Engineer: The target is a DUF305 domain-containing protein from Limnobacter.

Target sequence: MMTYGSLFTKKMPLLFSIALSAFSLSVSAQDIQRIPEITQTEAISGASNFAQAMDNSMNIMNAGMSQAPMNGDPDHDFASMMIPHHQGAVNMAKAELLFGKNPVLRRLAQEIIVTQNSEISVMQSELGVASAETPPHNTSTHKE

Starting minibinder: SIEEQQKENREKIARIFELFLDMVDDGEIKTVPELKAHLQVVAMIIELIKGGDPVLIEVLSKLKKVLADPKITKEEIVKSVKEFIKILRQ

In silico complex, binder last:
Amino acid sequence: MMTYGSLFTKKMPLLFSIALSAFSLSVSAQDIQRIPEITQTEAISGASNFAQAMDNSMNIMNAGMSQAPMNGDPDHDFASMMIPHHQGAVNMAKAELLFGKNPVLRRLAQEIIVTQNSEISVMQSELGVASAETPPHNTSTHKE
Amino acid sequence: SIEEQQKENREKIARIFELFLDMVDDGEIKTVPELKAHLQVVAMIIELIKGGDPVLIEVLSKLKKVLADPKITKEEIVKSVKEFIKILRQ
């Protein structure tokens, strides 16, 4: 039987607190940057050159991927991770169109945007469809 | 300056429209839905960089009418894009 003793409690909470603190710190950092649509706008509109646009796009992508919700279902977790990844690729392709000169790469960038925006839409829809197919566990309102 | 940045942005958009026309000419995009999907990319980029530039605002407004027209033909799309390039470089 674990005693109420503070030393053992401190060790166990400390170990779990370190893991929870690391998780909490990660969640807190991602909460600050969890408005991807506004941030996606700033990736390009706030950049004065290609290097800035690429750096901004990478930072937003990494934040979105770090904040991606994970529940252990491979289908859910794939879509949740790949949406911010694709958004980053789309922003990088927009930077190529605005700053690049190579006609082959610029045509590729145009196609990347068209294709990956469509893929984002599919993944968002499938995440919504999966949620709709399991509503009984959820007393959800707009506040969730 | 704001005027210099606006001129640069207009030229960047004109070059993206030219890329679109090259893709149509080369047969990389062929159907009206494909043309509209690629022009939607240009509309998104204009939204991001137009700020208060009245020339970009005008081109965007006209482009949105092209995208919204269910009866528009490929030839009419190409003609409109050539007009947009002229407006951007006026």
């Amino acid at each position: 039987m674990m005693t109420y003793g503070s030393l053992f409690t401190k060790k166990m909470p400390l170990l779990f607190s370190i893991a929870l603190s690391a998780f909490s710190l990660s969640v807190s950092a991602q909460d600050i940057q969890r408005i991807p649509e506004i941030t996606q706008t700033e990736a390009i509109s706030g950049a004065s050159n290609f290097a800035q646009a690429m750096d901004n796009s990478m930072n937003i992508m990494n934040a979105g991927m770090s904040q991606a919700p994970m529940n252990g279902d491979p289908d859910h977790d794939f879509a949740s991770m790949m949406i911010p990844h694709h958004q980053g690729a789309v922003n990088m392709a927009k930077a190529e169109l605005l700053f690049g000169k190579n006609p082959v790469l610029r045509r590729l960038a145009q196609e990347i945007i068209v294709t990956q925006n469509s893929e984002i839409s599919v993944m968002q829809s499938e995440l919504g469809v999966a949620s709709a197919e399991t509503p009984p566990h959820n007393t959800s309102t707009h506040k969730e | 300056s704001i005027e210099e940045q606006q001129k640069e942005n207009r030229e960047k958009i004109a070059r993206i429209f030219e890329l679109f026309l090259d893709m149509v000419d080369d047969g990389e995009i062929k159907t009206v839905p494909e043309l509209k999907a690629h022009l939607q990319v240009v509309a998104m980029i204009i939204e991001l960089i137009k700020g208060g530039d009245p020339v970009l605002i005008e081109v965007l407004s006209k482009l949105k009418k092209v995208l919204a027209d269910p009866k528009i033909t490929k030839e009419e799309i190409v003609k409109s894009v050539k007009e947009f390039i002229k407006i951007l470089r006026q």

Analyst: All structures and binding outcomes here are computed predictions, not measurements.

Engineer: The binder's H38, in helix 2, lies against target Q110, E111 and V114, hydrogen-bonding to E111 and, through the backbone, Q110. Is the H38N variant likely to gain or lose affinity?

Analyst: Likely neither; predicted affinity holds, so the starting design remains the reference. N38 keeps the backbone bond and adds a hydrogen bond to Q110, perhaps offsetting its lost contacts and binder M23's separation from E111.

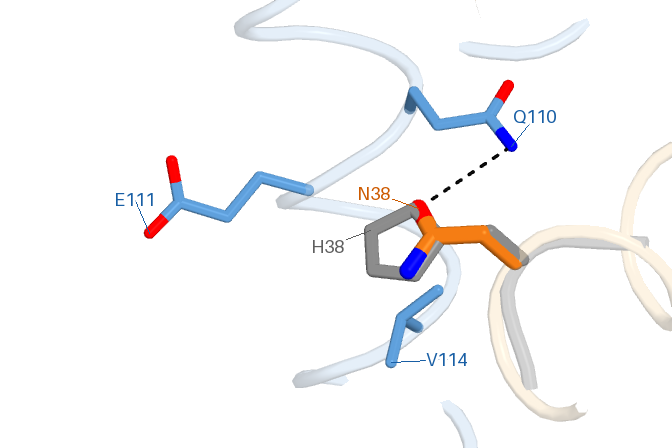
H38N beside target Q110, E111 and V114, with the old side chain gray, the new one orange and target residues blue. The close-ups each come from a single predicted structure, whose polar contacts are dashed; only those that persist from model to model count as bonds in the text.

Engineer: Binder K12, in helix 1, rests on target L98. Does K12M make the binder stickier?

Analyst: No, it is predicted to be far less sticky. No reliable binding pose emerges, so contacts cannot explain why.

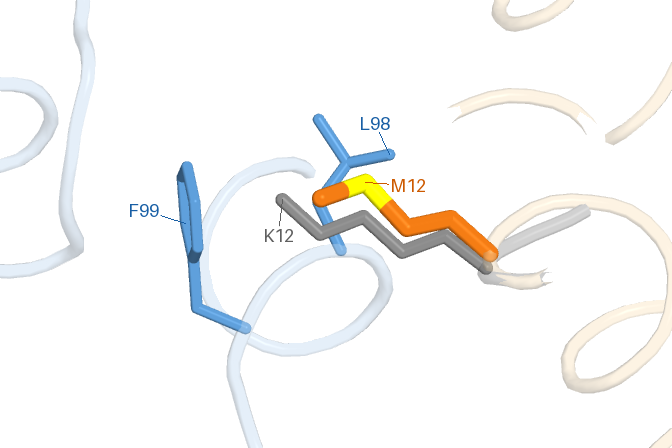
K12M beside target L98 and F99.

Engineer: K12G changes that same lysine, together with E28Q, where the binder's loop forms a salt bridge with target R107. Should I worry about binding?

Analyst: Yes, it is predicted to worsen greatly, with no dependable pose. Glycine may destabilize helix 1, and glutamine removes a charge, but this variant cannot separate those effects.

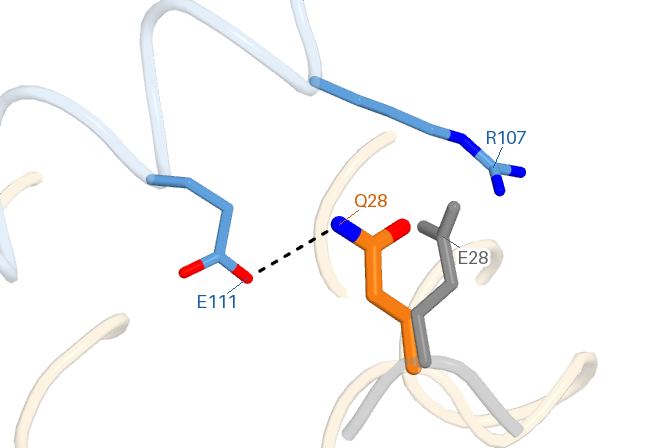
E28Q beside target R107 and E111.

Engineer: Assess whether E28Q alone, replacing that bridging glutamate, is likely to gain or lose affinity.

Analyst: Predicted affinity stays about level, and the reference stands. Q28 hydrogen-bonds to target R107 and E111, apparently compensating for the bridge. That points to K12G as the previous variant's problem.

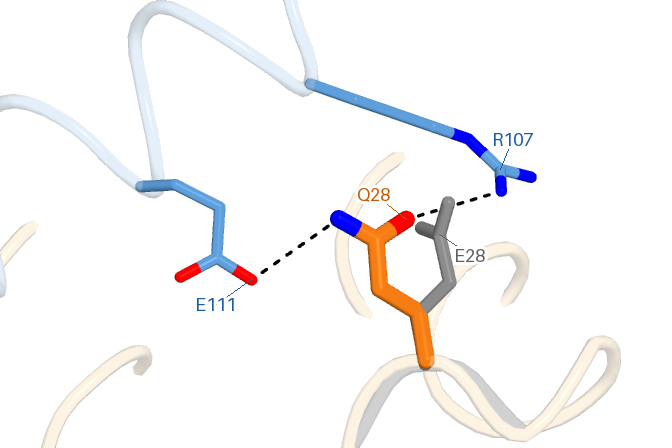
E28Q near target R107 and E111.

Engineer: Binder L19, in helix 1, nestles against target R106 and R107. Does L19W, with E28L at the loop's salt bridge, make it stickier?

Analyst: No, predicted binding is far weaker, and the binder's placement is uncertain. Tryptophan may be too bulky, while leucine at 28 offers R107 no polar partner. Either could be responsible.

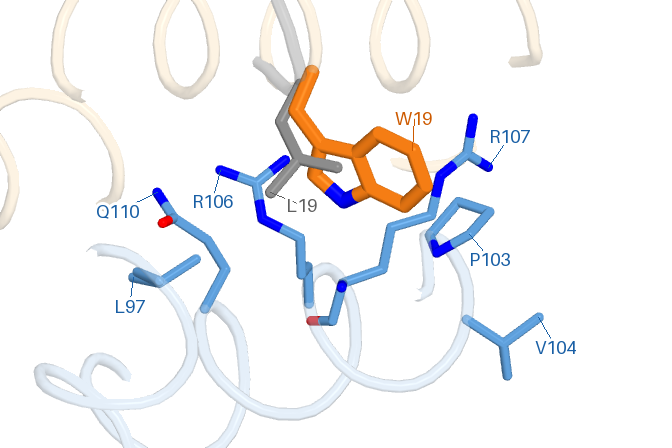
L19W, overlaid on the reference pose, among target L97, P103, R106, R107 and Q110.

Engineer: Next come K12A, H38N and M44E. The binder's K12 touches target L98, its H38 meets Q110, E111 and V114, and its M44, in helix 2, grazes N117. Is binding at risk?

Analyst: No, it is predicted to improve, making this the reference. A12 only brushes L98, N38 bonds to Q110 as before, and binder M23 again leaves E111. E44 forms a salt bridge with target K94 and a hydrogen bond with N117. Those are a plausible source of the gain, though M44E is not isolated. Position 12 evidently can do without a long side chain here.

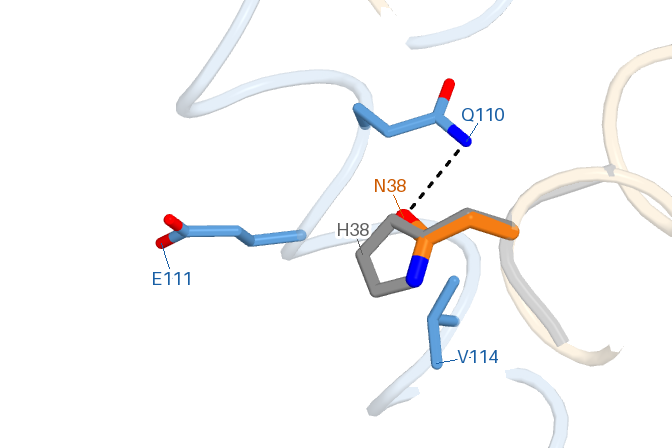
H38N near target Q110, E111 and V114.

Engineer: Binder I45, in helix 2, contacts target K94, L97 and L98, while S61, in helix 3, has no lasting contact. Is I45V with S61E likely to gain or lose affinity?

Analyst: It is predicted to gain, and both substitutions enter the reference. V45 rests on L98, and E61 still has no steady partner. A smaller side chain might ease the fit, but the contacts do not explain the gain or show which substitution supplies it.

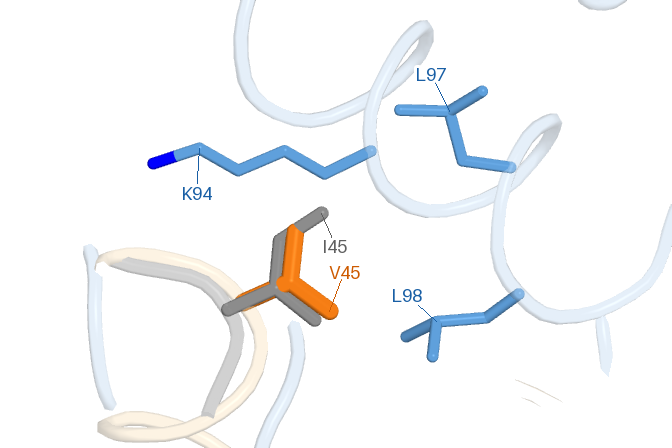
I45V beside target K94, L97 and L98.

Engineer: Binder D22, in helix 1, shares a backbone hydrogen bond with target R107, and binder L48, in helix 2, leans on target T41 and I44. Do D22W and L48F make it stickier?

Analyst: No, much less sticky in the prediction. W22 lies against target P103 and R107 without that bond, and F48 reaches T41, I44 and K94. Aromatic bulk may suit these partly charged surroundings poorly, though the blame cannot be divided.

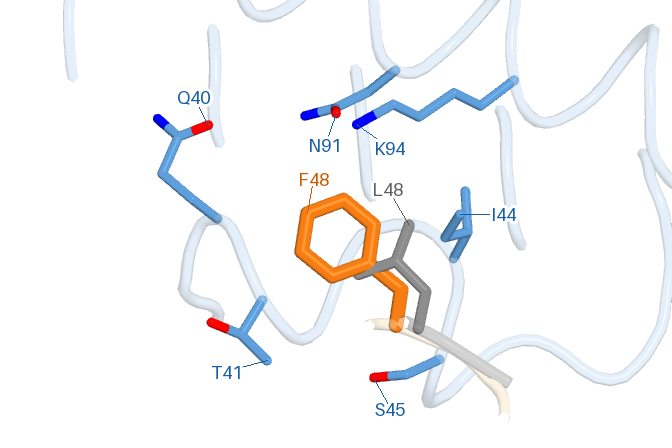
L48F near target T41, I44 and K94.

Engineer: Should I worry about R15K, D22L and E28D together? Binder R15, in helix 1, sits near target R106, a like charge. D22 has its bond to R107, and E28 bridges to R107 close to target E111.

Analyst: Yes, binding is predicted to worsen. K15 scarcely reaches R106, L22 touches R107 without the hydrogen bond, and D28 keeps the bridge. Both variants replacing D22 lose that bond, suggesting it matters, but neither isolates it.

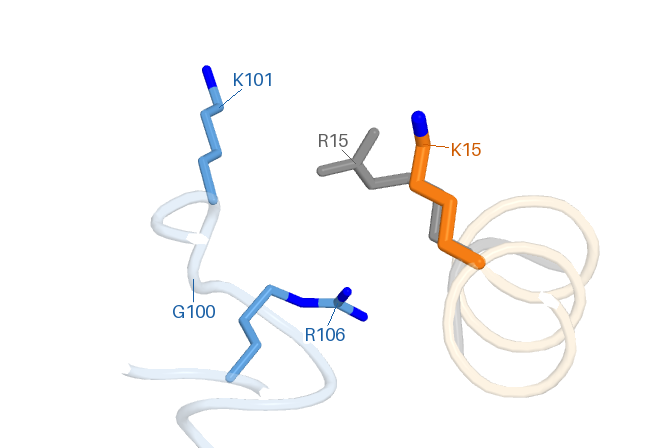
R15K beside target G100, K101 and R106.

Engineer: In helix 1, binder L19 lies along target R106 and R107, and binder D26 pairs with R107's charge. Would L19P with D26E gain or lose affinity?

Analyst: A large loss is predicted, with no trustworthy pose. Proline probably disrupts the helix, although the longer acid at 26 could contribute.

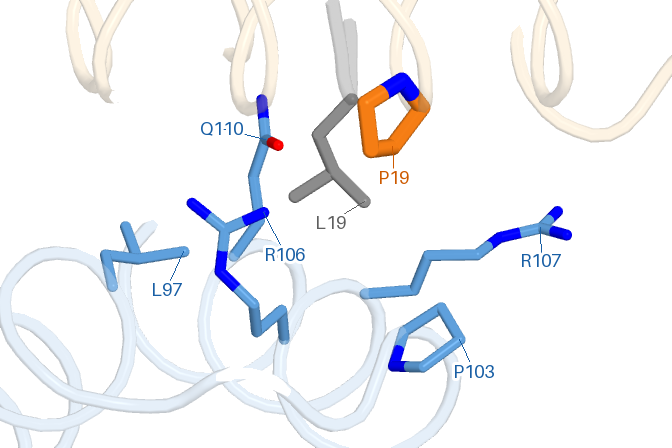
L19P among target L97, P103, R106, R107 and Q110.

Engineer: Binder L48 still touches target T41 and I44. Does L48D make the binder stickier?

Analyst: Yes, it is predicted to be stickier and becomes the reference. D48 keeps contact with I44 and forms a salt bridge with target K94, while binder V41 gains contact with target V114. That lysine seems to welcome another acid alongside binder E44.

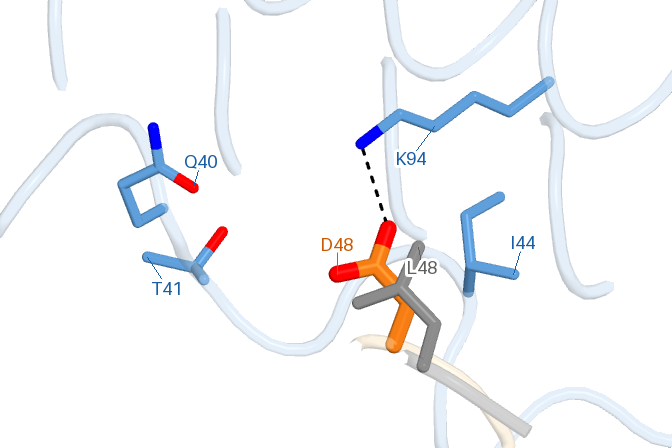
L48D beside target Q40, T41, I44 and K94.

Engineer: Q5E, R15K and L19I all fall in helix 1. Q5 has no stable contact, R15 hydrogen-bonds to the backbone of target G100 near R106, and L19 meets R106 and R107. Should I be concerned?

Analyst: Yes, predicted binding falls sharply. E5 remains unengaged, I19 keeps the same partners, and K15 loses the G100 bond and just skims R106. That loss may matter, as may isoleucine's different branching. Both R15K variants fare worse, but always with other substitutions present.

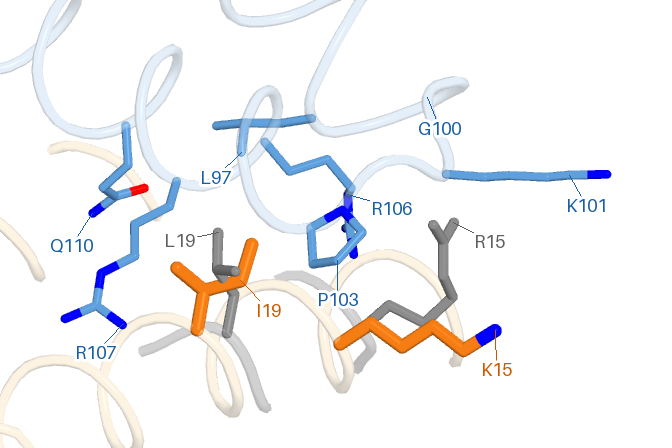
L19I and R15K near target G100, R106 and R107.

Engineer: Assess A37M, N38V and D48Y, all in helix 2. A37 grazes target V114, N38 hydrogen-bonds to target Q110, and D48 engages target I44 and K94.

Analyst: Affinity is expected to drop steeply, and no convincing pose appears. The side chains that bond to Q110 and K94 are both replaced, a plausible cause, though added bulk at 37 could also hurt.

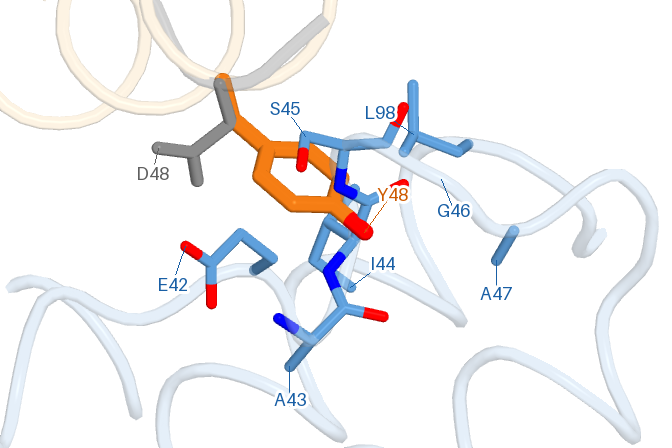
D48Y, overlaid on the reference pose, near target I44, S45 and L98.

Engineer: Binder E28 bridges to target R107, and binder E44 bonds with target K94 and N117. Do E28R and E44Q make it stickier?

Analyst: No, modelled binding is far weaker. R28 presses a positive charge against R107, and binder D26 loses its bridge there too. Q44 keeps the N117 bond but not the K94 bridge. Lost charge pairing at either site, or both, is the likely cause.

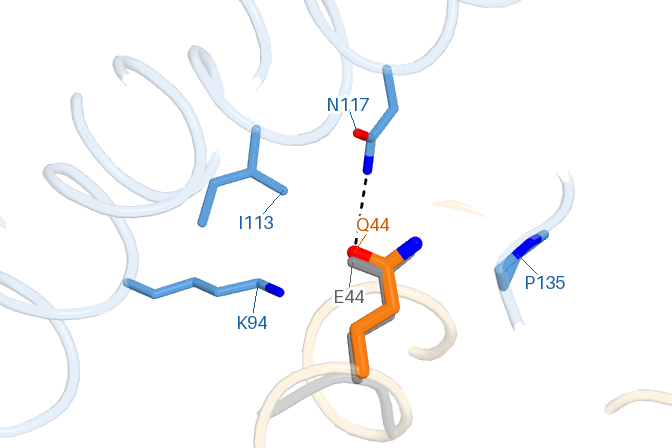
E44Q near target K94, I113 and N117.

Engineer: Binder Q40, in helix 2, has no consistent target contact. Is Q40N cause for worry?

Analyst: No, it leaves predicted binding about the same, and the reference is unchanged. N40 has no regular partner either, which probably explains the indifference.

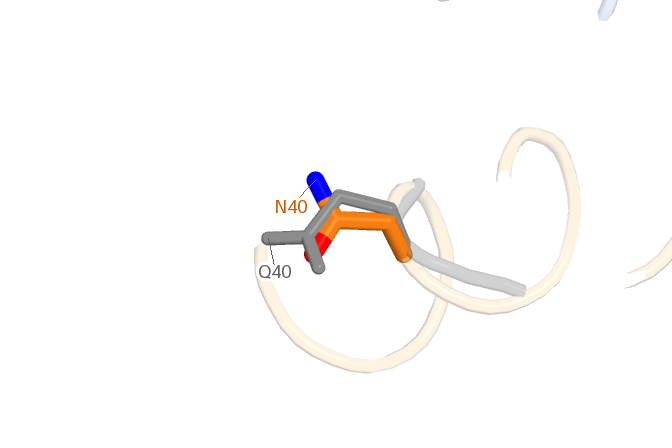
Q40N, with no target residue near enough to draw.

Engineer: Binder E44 pairs with target K94 and hydrogen-bonds to N117. Is E44K likely to gain or lose affinity?

Analyst: It is predicted to lose affinity. K44 makes only glancing contact with either residue. This single substitution supports the inference that an acid suits the position facing K94.

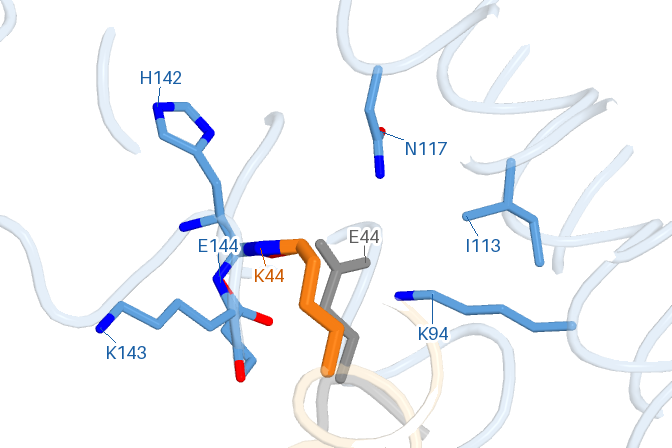
E44K near target K94, I113 and N117.

Engineer: Which design is best overall?

Analyst: The reference carrying K12A, H38N, M44E, I45V, L48D and S61E. It is predicted to bind far better than the starting design, with a confidently modelled interface.

Final sequence: SIEEQQKENREAIARIFELFLDMVDDGEIKTVPELKANLQVVAEVIEDIKGGDPVLIEVLEKLKKVLADPKITKEEIVKSVKEFIKILRQ

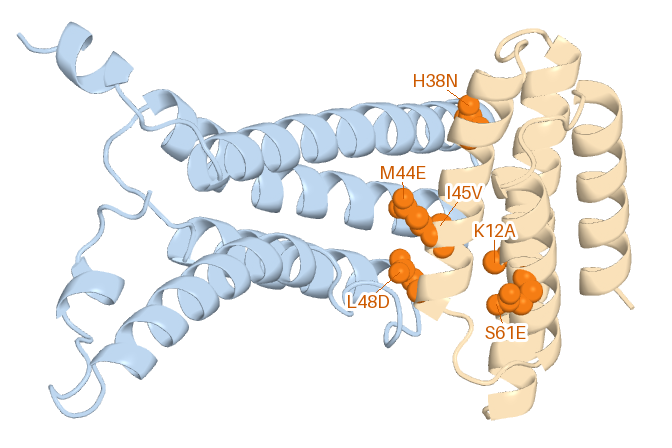
The whole final complex, with the target pale blue, the binder pale orange and side chains that differ from the start as orange spheres.

Engineer: What does this target want from a binder?

Analyst: The predictions favor acids facing its positive residues: binder E44 and D48 at target K94, and binder D26 and E28 at target R107, although glutamine also serves at 28. Histidine or asparagine at binder position 38 suits target Q110.

Moderately sized hydrophobic side chains supply the packing. In helix 1, I16 meets target L97, while L19 and M23 cover target R106, R107 and Q110. In helix 2, V41 meets target Q110, I113 and V114, while V45 and I49 cover target L98. Keeping binder R15, which bonds to target G100, and binder D22 looks prudent, though that evidence comes from combined substitutions.

The predictions disfavor lysine at binder position 44, and methionine or probably glycine at 12. Less certainly, because other substitutions accompany them, they also argue against arginine at 28, proline at 19, and large aromatics at 19, 22 or 48.